A nanobody against a STAS-like domain-containing protein from Pseudomonas

Target, the STAS-like protein or possibly one domain of it: MNAMTIYVAKDFTRMPCVRNREDGKNSGEEFRDEILLPALRTNDQVVVDLDGVLSLGSSFLEEAFGGLVRKGYFTAKELGAKLVLKFQLASYVEETWGYIKIARKES

Starting nanobody: QVQLQESGGGLVQAGGSLRLSCAVSGINSNNYTLYWYRQAPGKQRELVAIITTRGGIAYADSAKGRFTISRDNTKNTVYLQMDNLKPEDTAVYYCNAFEGRTHYWGQGTQVTVSS

The two are predicted to dock like this:
Amino acid sequence: MNAMTIYVAKDFTRMPCVRNREDGKNSGEEFRDEILLPALRTNDQVVVDLDGVLSLGSSFLEEAFGGLVRKGYFTAKELGAKLVLKFQLASYVEETWGYIKIARKES
Amino acid sequence: QVQLQESGGGLVQAGGSLRLSCAVSGINSNNYTLYWYRQAPGKQRELVAIITTRGGIAYADSAKGRFTISRDNTKNTVYLQMDNLKPEDTAVYYCNAFEGRTHYWGQGTQVTVSS
Repeated sequence: MNAMTIYVAKDFTRMPCVRNREDGKNSGEEFRDEILLPALRTNDQVVVDLDGVLSLGSSFLEEAFGGLVRKGYFTAKELGAKLVLKFQLASYVEETWGYIKIARKES
Repeated sequence: QVQLQESGGGLVQAGGSLRLSCAVSGINSNNYTLYWYRQAPGKQRELVAIITTRGGIAYADSAKGRFTISRDNTKNTVYLQMDNLKPEDTAVYYCNAFEGRTHYWGQGTQVTVSS
């Protein structure tokens, strides 16, 4: 079983608050496309650890995680089997899974 | 023409170190995310490490604490420092650059770790 843990605060940004590349640095779109998606494609489990961020934006979370479903890369069921979200505040984890579950494939 | 050339592989005893290099030409050093993958005989290719255009980094759990990815923009080269090598690290290591929605692959370099 292959696994990968992504430490967002340590290794990407302490301020995951931006949705798209045109909105600023370290966006949810960038995180999804360049880190999260390659990790999910080559590992049985991916842990995304958000502990240590100074701020955490709903637009970042929806783009990075809901966007996996909206773009047709994974279904919510597949993500349930592969993805683990870790954060000290459970409400943010629940919010993020909410984005995954309500998302619909756009194309 | 985009070219990726891996180097630095070889035979090393368990516990030893190697430094892999991926020399990139044909794309600007600030414009690509670089991945290290490895593939052992009979196994699927697995992702080892990532470094993004803006310096974001991620590691496979099997590499964490032992491997370090880094980028030298002046040489357009990405490195994988591999310490405390184990026999299970034996594989062909490939670098892969993602730029403009295209993935470019190197030819691979063999790493063999003897027990």

The site comprised the target's N-terminal strand region (A3 to Y7), helical residues including D11, E30, E34, I35 and P38, and a loop bearing K25. CDR1 and CDR2 of the nanobody met the helices and loop, while framework residues L47, D61 and K64 lay against the strand. Numbering is sequential along each chain, without an antibody scheme, and residues are the binder's unless assigned to the target.

All structures were modelled, and the effects on binding were computed from them rather than measured. Each variant was made from and compared with the reference, the best design up to that point.

1. Introduced into the starting binder, T52E was a predicted setback for binding. T52 in CDR2 had packed against target I35, whereas the glutamate variant could not be placed reliably. A carboxylate probably suits neither that hydrophobic neighbor nor the nearby target acids E30 and E34.

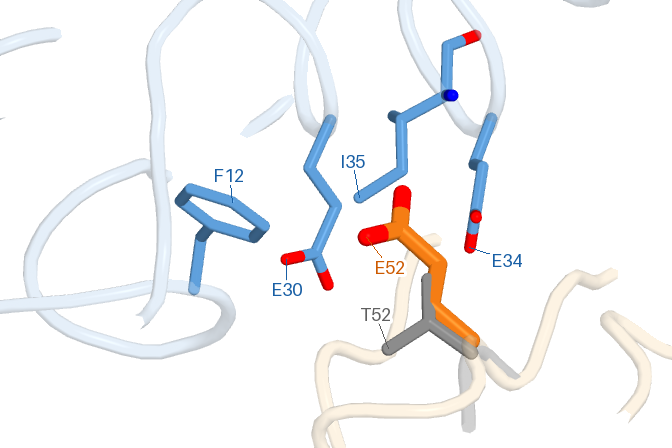
T52E on the earlier pose near target F12, E30, E34 and I35, with the old side chain gray, the new one orange and target residues blue. Each close-up shows one of several predicted models, with close polar atoms joined by dashes; the text follows the consensus of the predictions, so the two can differ.

2. For I50V+T52V, the predicted verdict was unfavorable. Both CDR2 residues had rested on target I35, and I50 also on target M4, but no dependable pose emerged afterward. Valine shortens the isoleucine and replaces the threonine hydroxyl with a methyl group; either change could have been responsible.

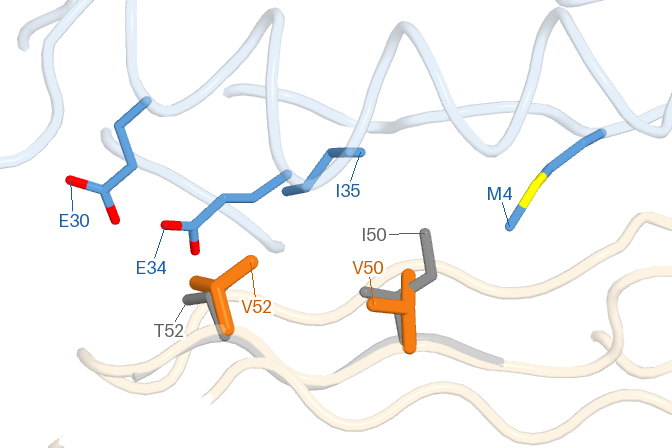
I50V+T52V on the earlier pose, with target M4, E30, E34 and I35.

3. Y32W+T53S appeared to improve modelled binding, and the variant became the reference. Position 32 in CDR1 had no persistent target contact with either ring. T53 in CDR2 had grazed target E30 and E34, while the smaller serine made no lasting contact. The contacts did not explain the gain.

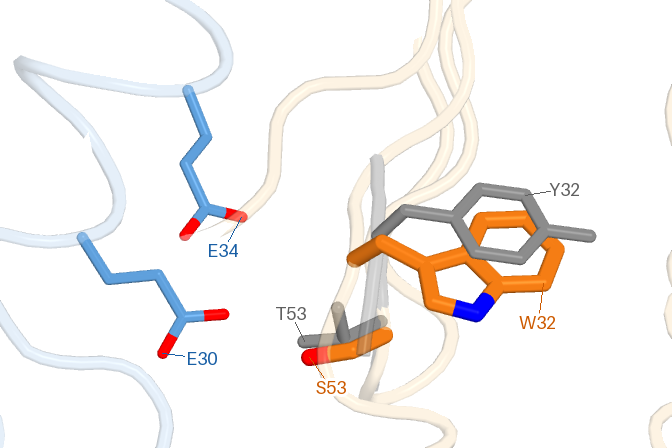
Y32W+T53S, with target E30 and E34.

4. When Y35A+I50T was examined, predicted binding was greatly diminished. Y35 in CDR1 had hydrogen-bonded to the backbone of target E34 and packed on target E34 and P38, while I50 covered target M4 and I35. The variant lacked a trustworthy pose, plausibly because alanine cannot match tyrosine's reach and threonine offers a smaller, more polar surface than isoleucine.

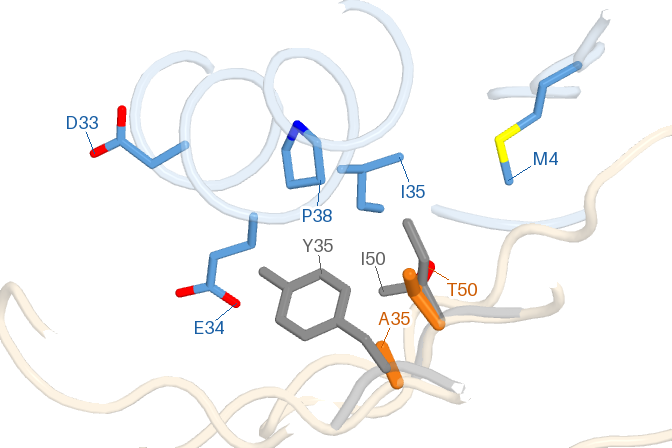
Y35A+I50T on the earlier pose, with target M4, E34, I35 and P38.

5. The predicted affinity of A58S+F98G came out far behind the reference. A58 in CDR2 had only brushed target M4 and I35, and F98 in CDR3 target E34, yet the variant's placement became uncertain. Such light contacts hardly explained the loss, although a hydroxyl beside hydrophobic residues or a glycine loosening CDR3 might have contributed.

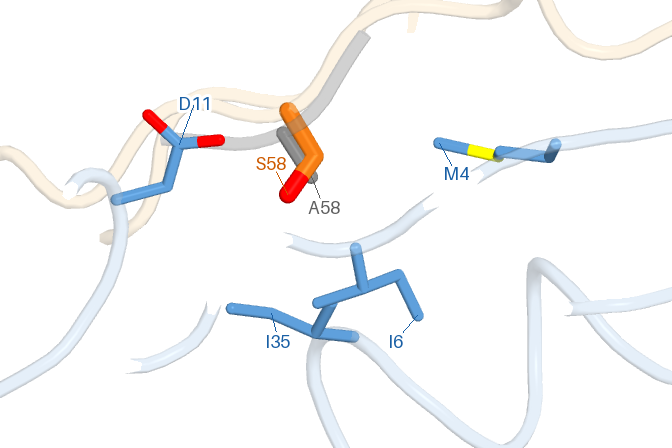
A58S, with target M4, I6, D11 and I35.

6. Modelled binding with Y35T+R54Y worsened sharply. R54 in CDR2 had lain against target K25 and formed a salt bridge with target E30. Tyrosine removed that charge, while threonine at 35 was probably too short to reach the backbone of target E34. With no reliable pose, the two effects could not be separated.

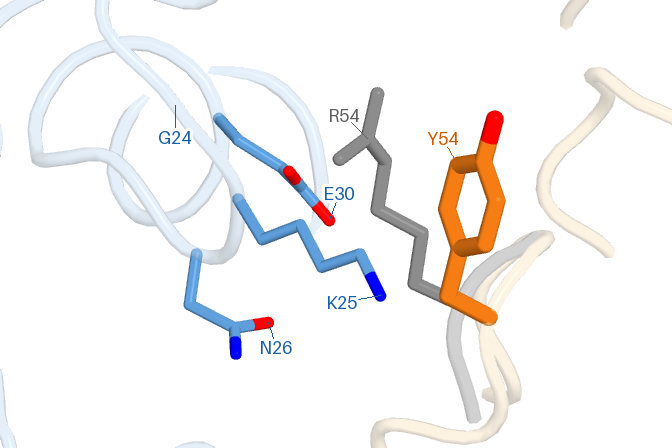
R54Y on the earlier pose, with target K25, N26 and E30.

7. Introduced together, Y35N+R54L were a large predicted setback, again without a convincing pose. Leucine could not reproduce the pairing of R54 with target E30. Asparagine can donate a hydrogen bond, but lacks the long aromatic side chain that Y35 had laid across target E34 and P38. The recurrence of position 35 cast suspicion on it without isolating it.

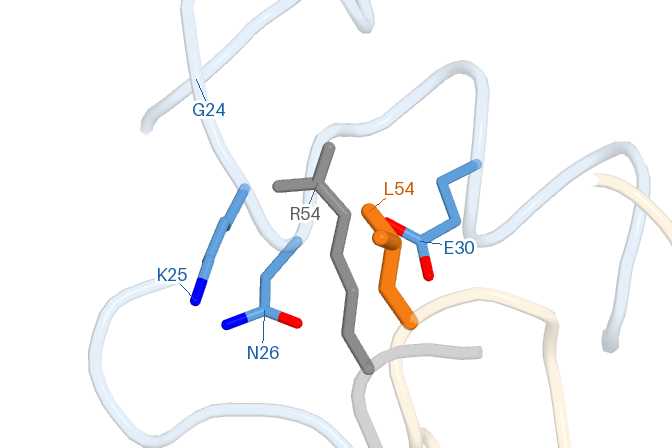
R54L, with target K25, N26 and E30.

8. For N28T+W32Y, the predicted verdict was neutral, and the reference was kept. Neither CDR1 position held a target contact before or after. Elsewhere, R101 in CDR3 gained a salt bridge with target E29 but approached the like charge of target R21, effects that may have cancelled. Tryptophan at 32 seemed dispensable, at least alongside T28.

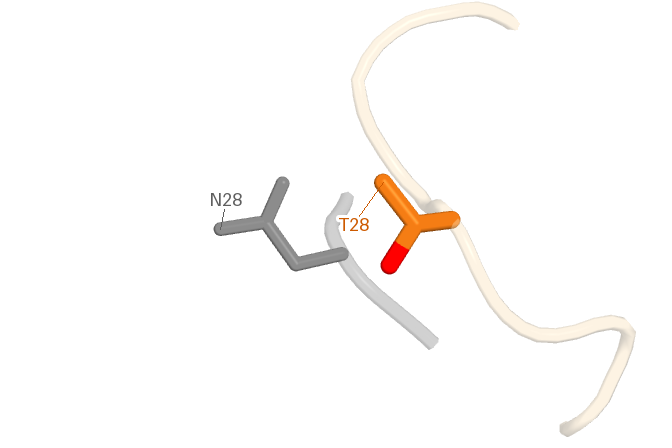
N28T, with no target residue close enough to be drawn.

9. I50A+G56Y appeared to impair modelled binding severely, and no pose could be assigned with confidence. Alanine removed most of the side chain that had packed on target M4 and I35. Tyrosine added a large ring in CDR2 where glycine had just touched target D11. A cavity, crowding or both could account for the result.

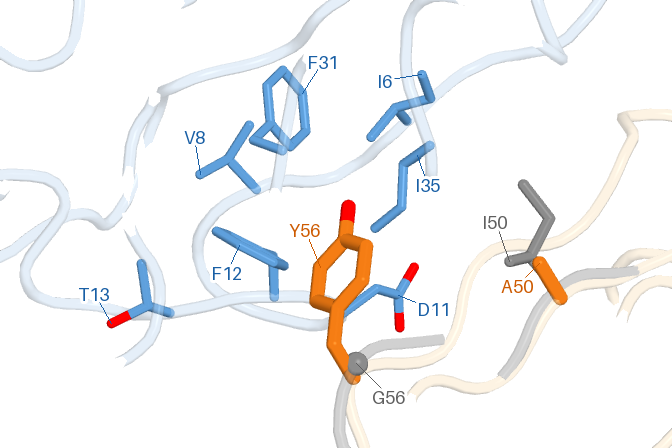
I50A+G56Y on the earlier pose, with target I6, D11, F12 and I35.

10. When R54S+F98L was examined, predicted binding was greatly enhanced, making this the new reference. Position 54 exchanged its packing on target K25 and salt bridge with target E30 for hydrogen bonds to target N26 and E30. L98 gave up the phenylalanine's faint contact with target E34. In the framework, L47 gained packing on target T42 and K64 a hydrogen bond to target Y7. A short polar residue away from the target's lysine may have let the binder seat better, though F98L could share the credit.

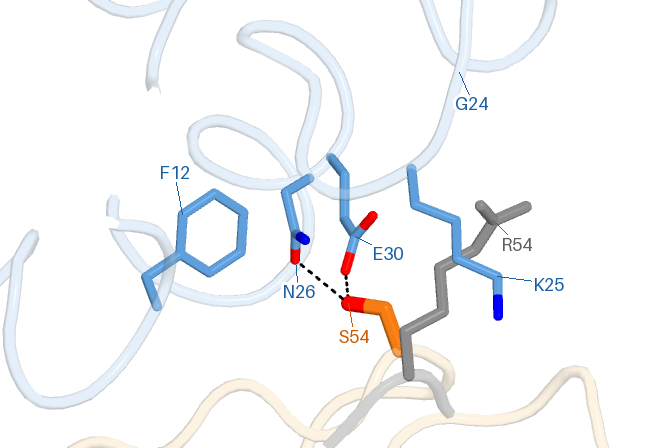
R54S, with target K25, N26 and E30.

11. The predicted affinity of S54G+I57T came out well behind the reference. Glycine lost the serine's hydrogen bonds to target N26 and E30, leaving only a glancing contact with the latter. Position 57 in CDR2 kept its backbone hydrogen bond to the backbone of target D11. The missing hydroxyl, perhaps with added loop flexibility, was therefore the likelier cause.

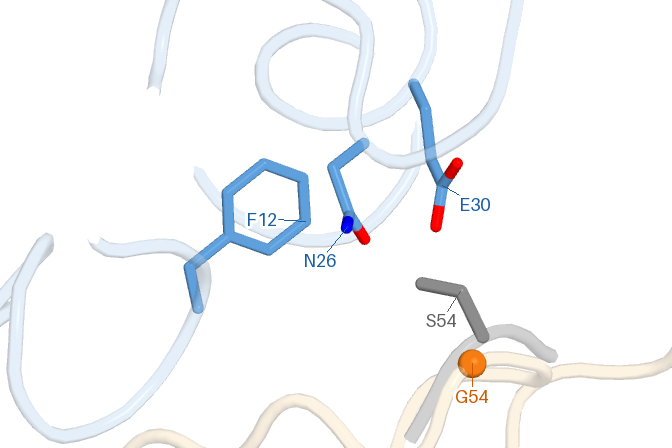
S54G, with target F12, N26 and E30.

12. Modelled binding with S29T+T33A worsened greatly, and the nanobody adopted a different pose. Position 29 in CDR1 stayed clear of the target with either residue. T33, also in CDR1, had hydrogen-bonded to and packed on target E34, whereas A33 in the new pose only skimmed target D11. Which replacement prompted the move could not be told from this pair.

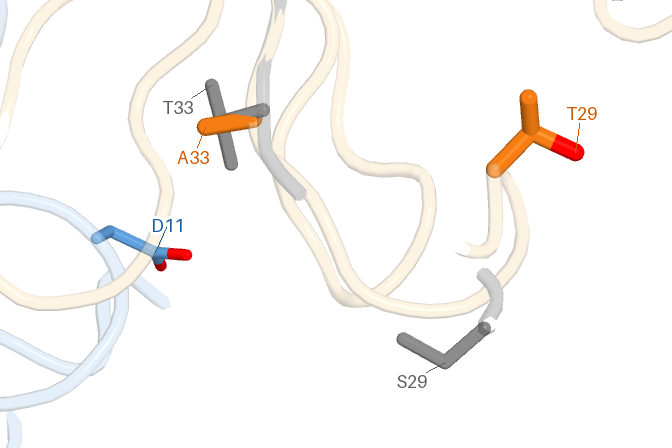
S29T+T33A, with the old binder laid onto the new pose and target D11 drawn.

13. Introduced into the reference, G56Y+Y59W was a major predicted setback. Where glycine had made slight contacts, Y56 packed on target D11, F12 and N26 and hydrogen-bonded to target N26 and the backbone of target F12. Position 59 in CDR2 remained marginal to target M4 and T5. Y37 gained packing on target T42, but L47 lost it, T33 stopped packing on target E34, and S54 lost its bond to target N26. The added bulk may have won local contacts at the expense of the overall fit.

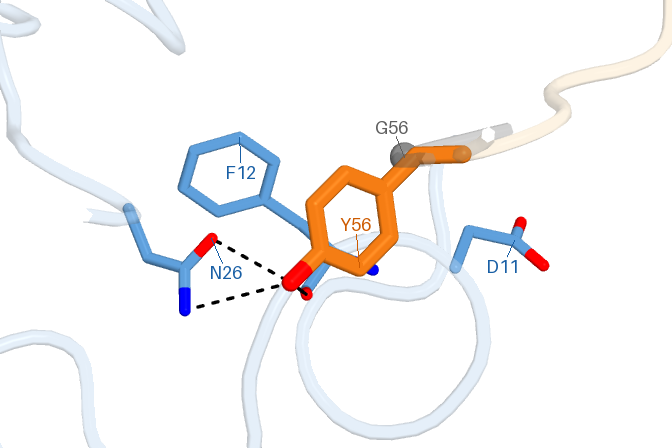
G56Y, with target D11, F12 and N26.

14. For T33A alone, the predicted verdict was favorable, and this became the reference. Alanine still packed on target E34 but gave up the hydrogen bond. S53 now bonded to that glutamate through both backbone and side chain, and I57 gained packing on target D11, although S54 lost its bond to target N26. Trimming position 33 apparently freed the glutamate for CDR2. The loss in variant 12 thus pointed to S29T or to the combination.

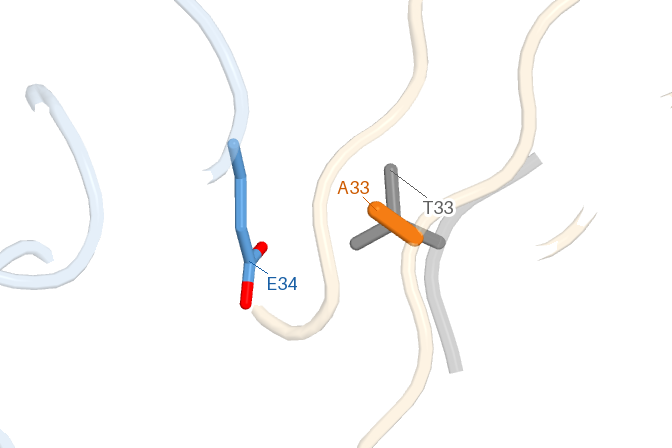
T33A, with target E34.

15. Y35D+Y59L appeared to weaken modelled binding drastically, leaving no credible pose. Y59 had been only lightly engaged with target M4 and T5. Aspartate at 35 removed the ring and hydroxyl that had held target E34 and P38, and brought negative charge toward target D33 and E34, making it the stronger suspect.

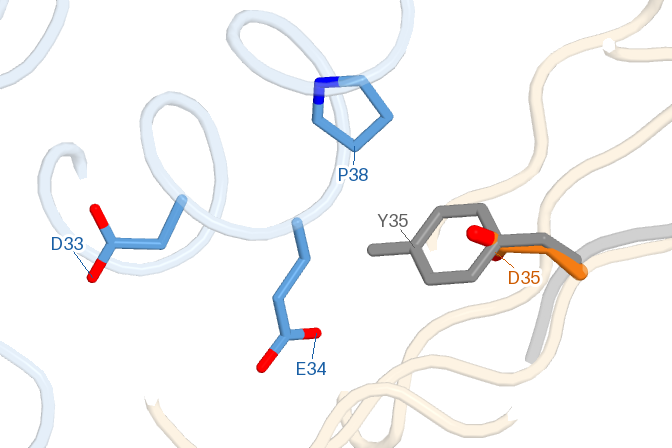
Y35D on the earlier pose, with target D33, E34 and P38.

16. When I57T+E99Y was examined, predicted binding was essentially unaffected, and the reference stood. T57 lost the isoleucine's packing on target D11 but retained the backbone hydrogen bond, which does not require a particular side chain. Position 99 in CDR3 had no stable target contact as either glutamate or tyrosine.

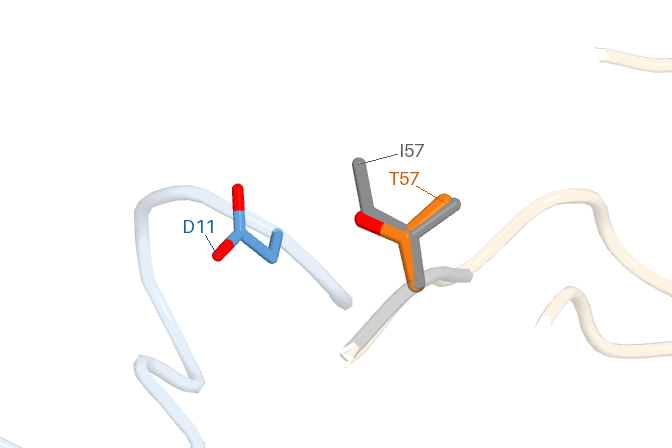
I57T, with target D11.

17. The predicted affinity of S29N+I57T came out about even, so neither replacement was carried forward. N29, like the serine, stayed off the target, and T57 again kept only the backbone bond to target D11. This repeated tolerance of threonine supported S54G as the main liability in variant 11.

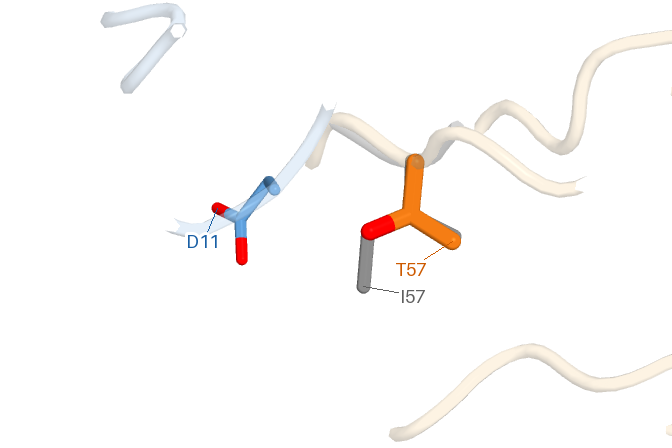
I57T, with target D11.

18. Modelled binding with Y35D alone worsened steeply, and the pose was again unresolved. Giving up the tyrosine's packing on target E34 and P38 and its bond to the backbone of target E34, in exchange for an acid, sufficed without Y59L. Since the uncharged replacements here had also accompanied large losses, the missing tyrosine probably mattered beyond any repulsion.

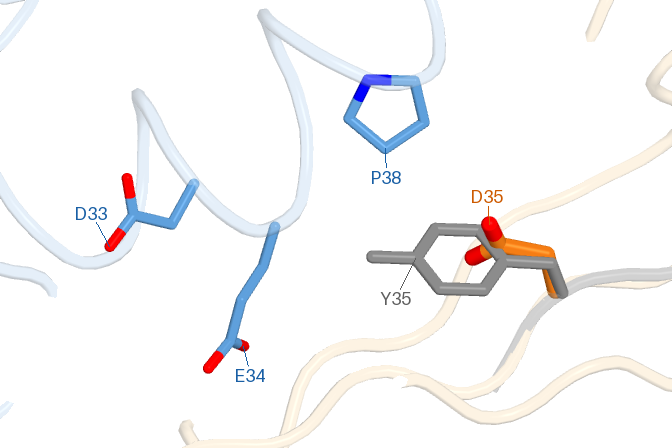
Y35D on the earlier pose, with target D33, E34 and P38.

19. Introduced together, Y35N+A58F were a severe predicted setback. N35 scarcely reached target E34 and P38 and lacked the tyrosine's hydrogen bond. F58 packed on target I6, D11 and I35, beyond the alanine's slight contacts, but the pose shifted: I50 came off target I35, and I57 lost both its packing and its backbone bond with target D11. The new ring may have wedged CDR2 away as the hold at 35 weakened.

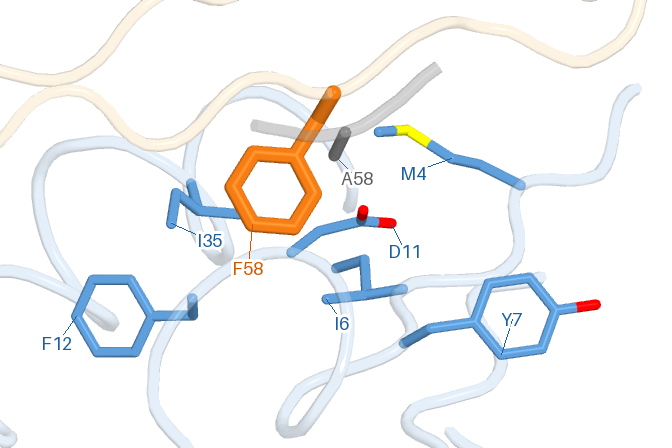
A58F, with target M4, I6, D11, F12 and I35.

The best design overall was variant 14, carrying Y32W+T33A+T53S+R54S+F98L. Its interface was modelled with confidence, and its predicted binding was far better than that of the start.

Final nanobody: QVQLQESGGGLVQAGGSLRLSCAVSGINSNNWALYWYRQAPGKQRELVAIITSSGGIAYADSAKGRFTISRDNTKNTVYLQMDNLKPEDTAVYYCNALEGRTHYWGQGTQVTVSS

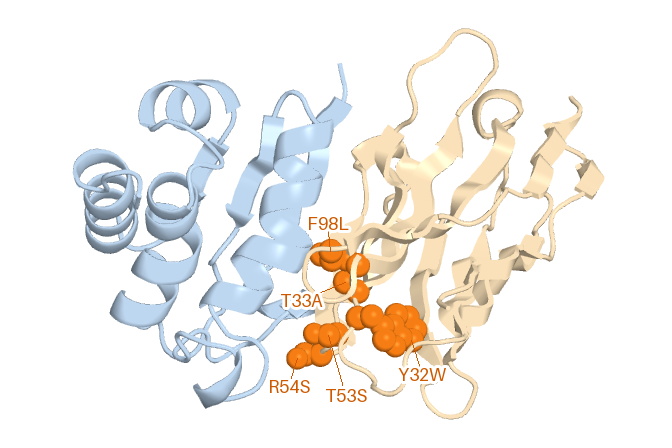
The whole final complex, with the target pale blue, the binder pale orange and side chains that differ from the start as orange spheres.

The predictions favored a binder that spanned the target's hydrophobic patch and met the adjoining acids with small, neutral hydrogen-bonding groups. Y35 had the clearest support, its ring on target E34 and P38 and its hydroxyl suited to reaching the backbone. Hydrophobic L47 covered target M4, P38 and T42, and I50 covered target I35. In CDR2, T52 and S54 bonded to target E30 and S53 to target E34, with a small alanine favored at 33. Position 57 supplied a backbone bond to target D11 and tolerated isoleucine or threonine. Framework D61 and K64, which were never varied, held the strand at target A3 to T5 and Y7.

The predictions disfavored acids at 35 and 52, each tested alone. On the weaker evidence of paired replacements, they also argued against shortening Y35 or I50, removing the hydroxyl at 54, and placing large rings at 56 or 58, where extra contacts came with the loss of established ones.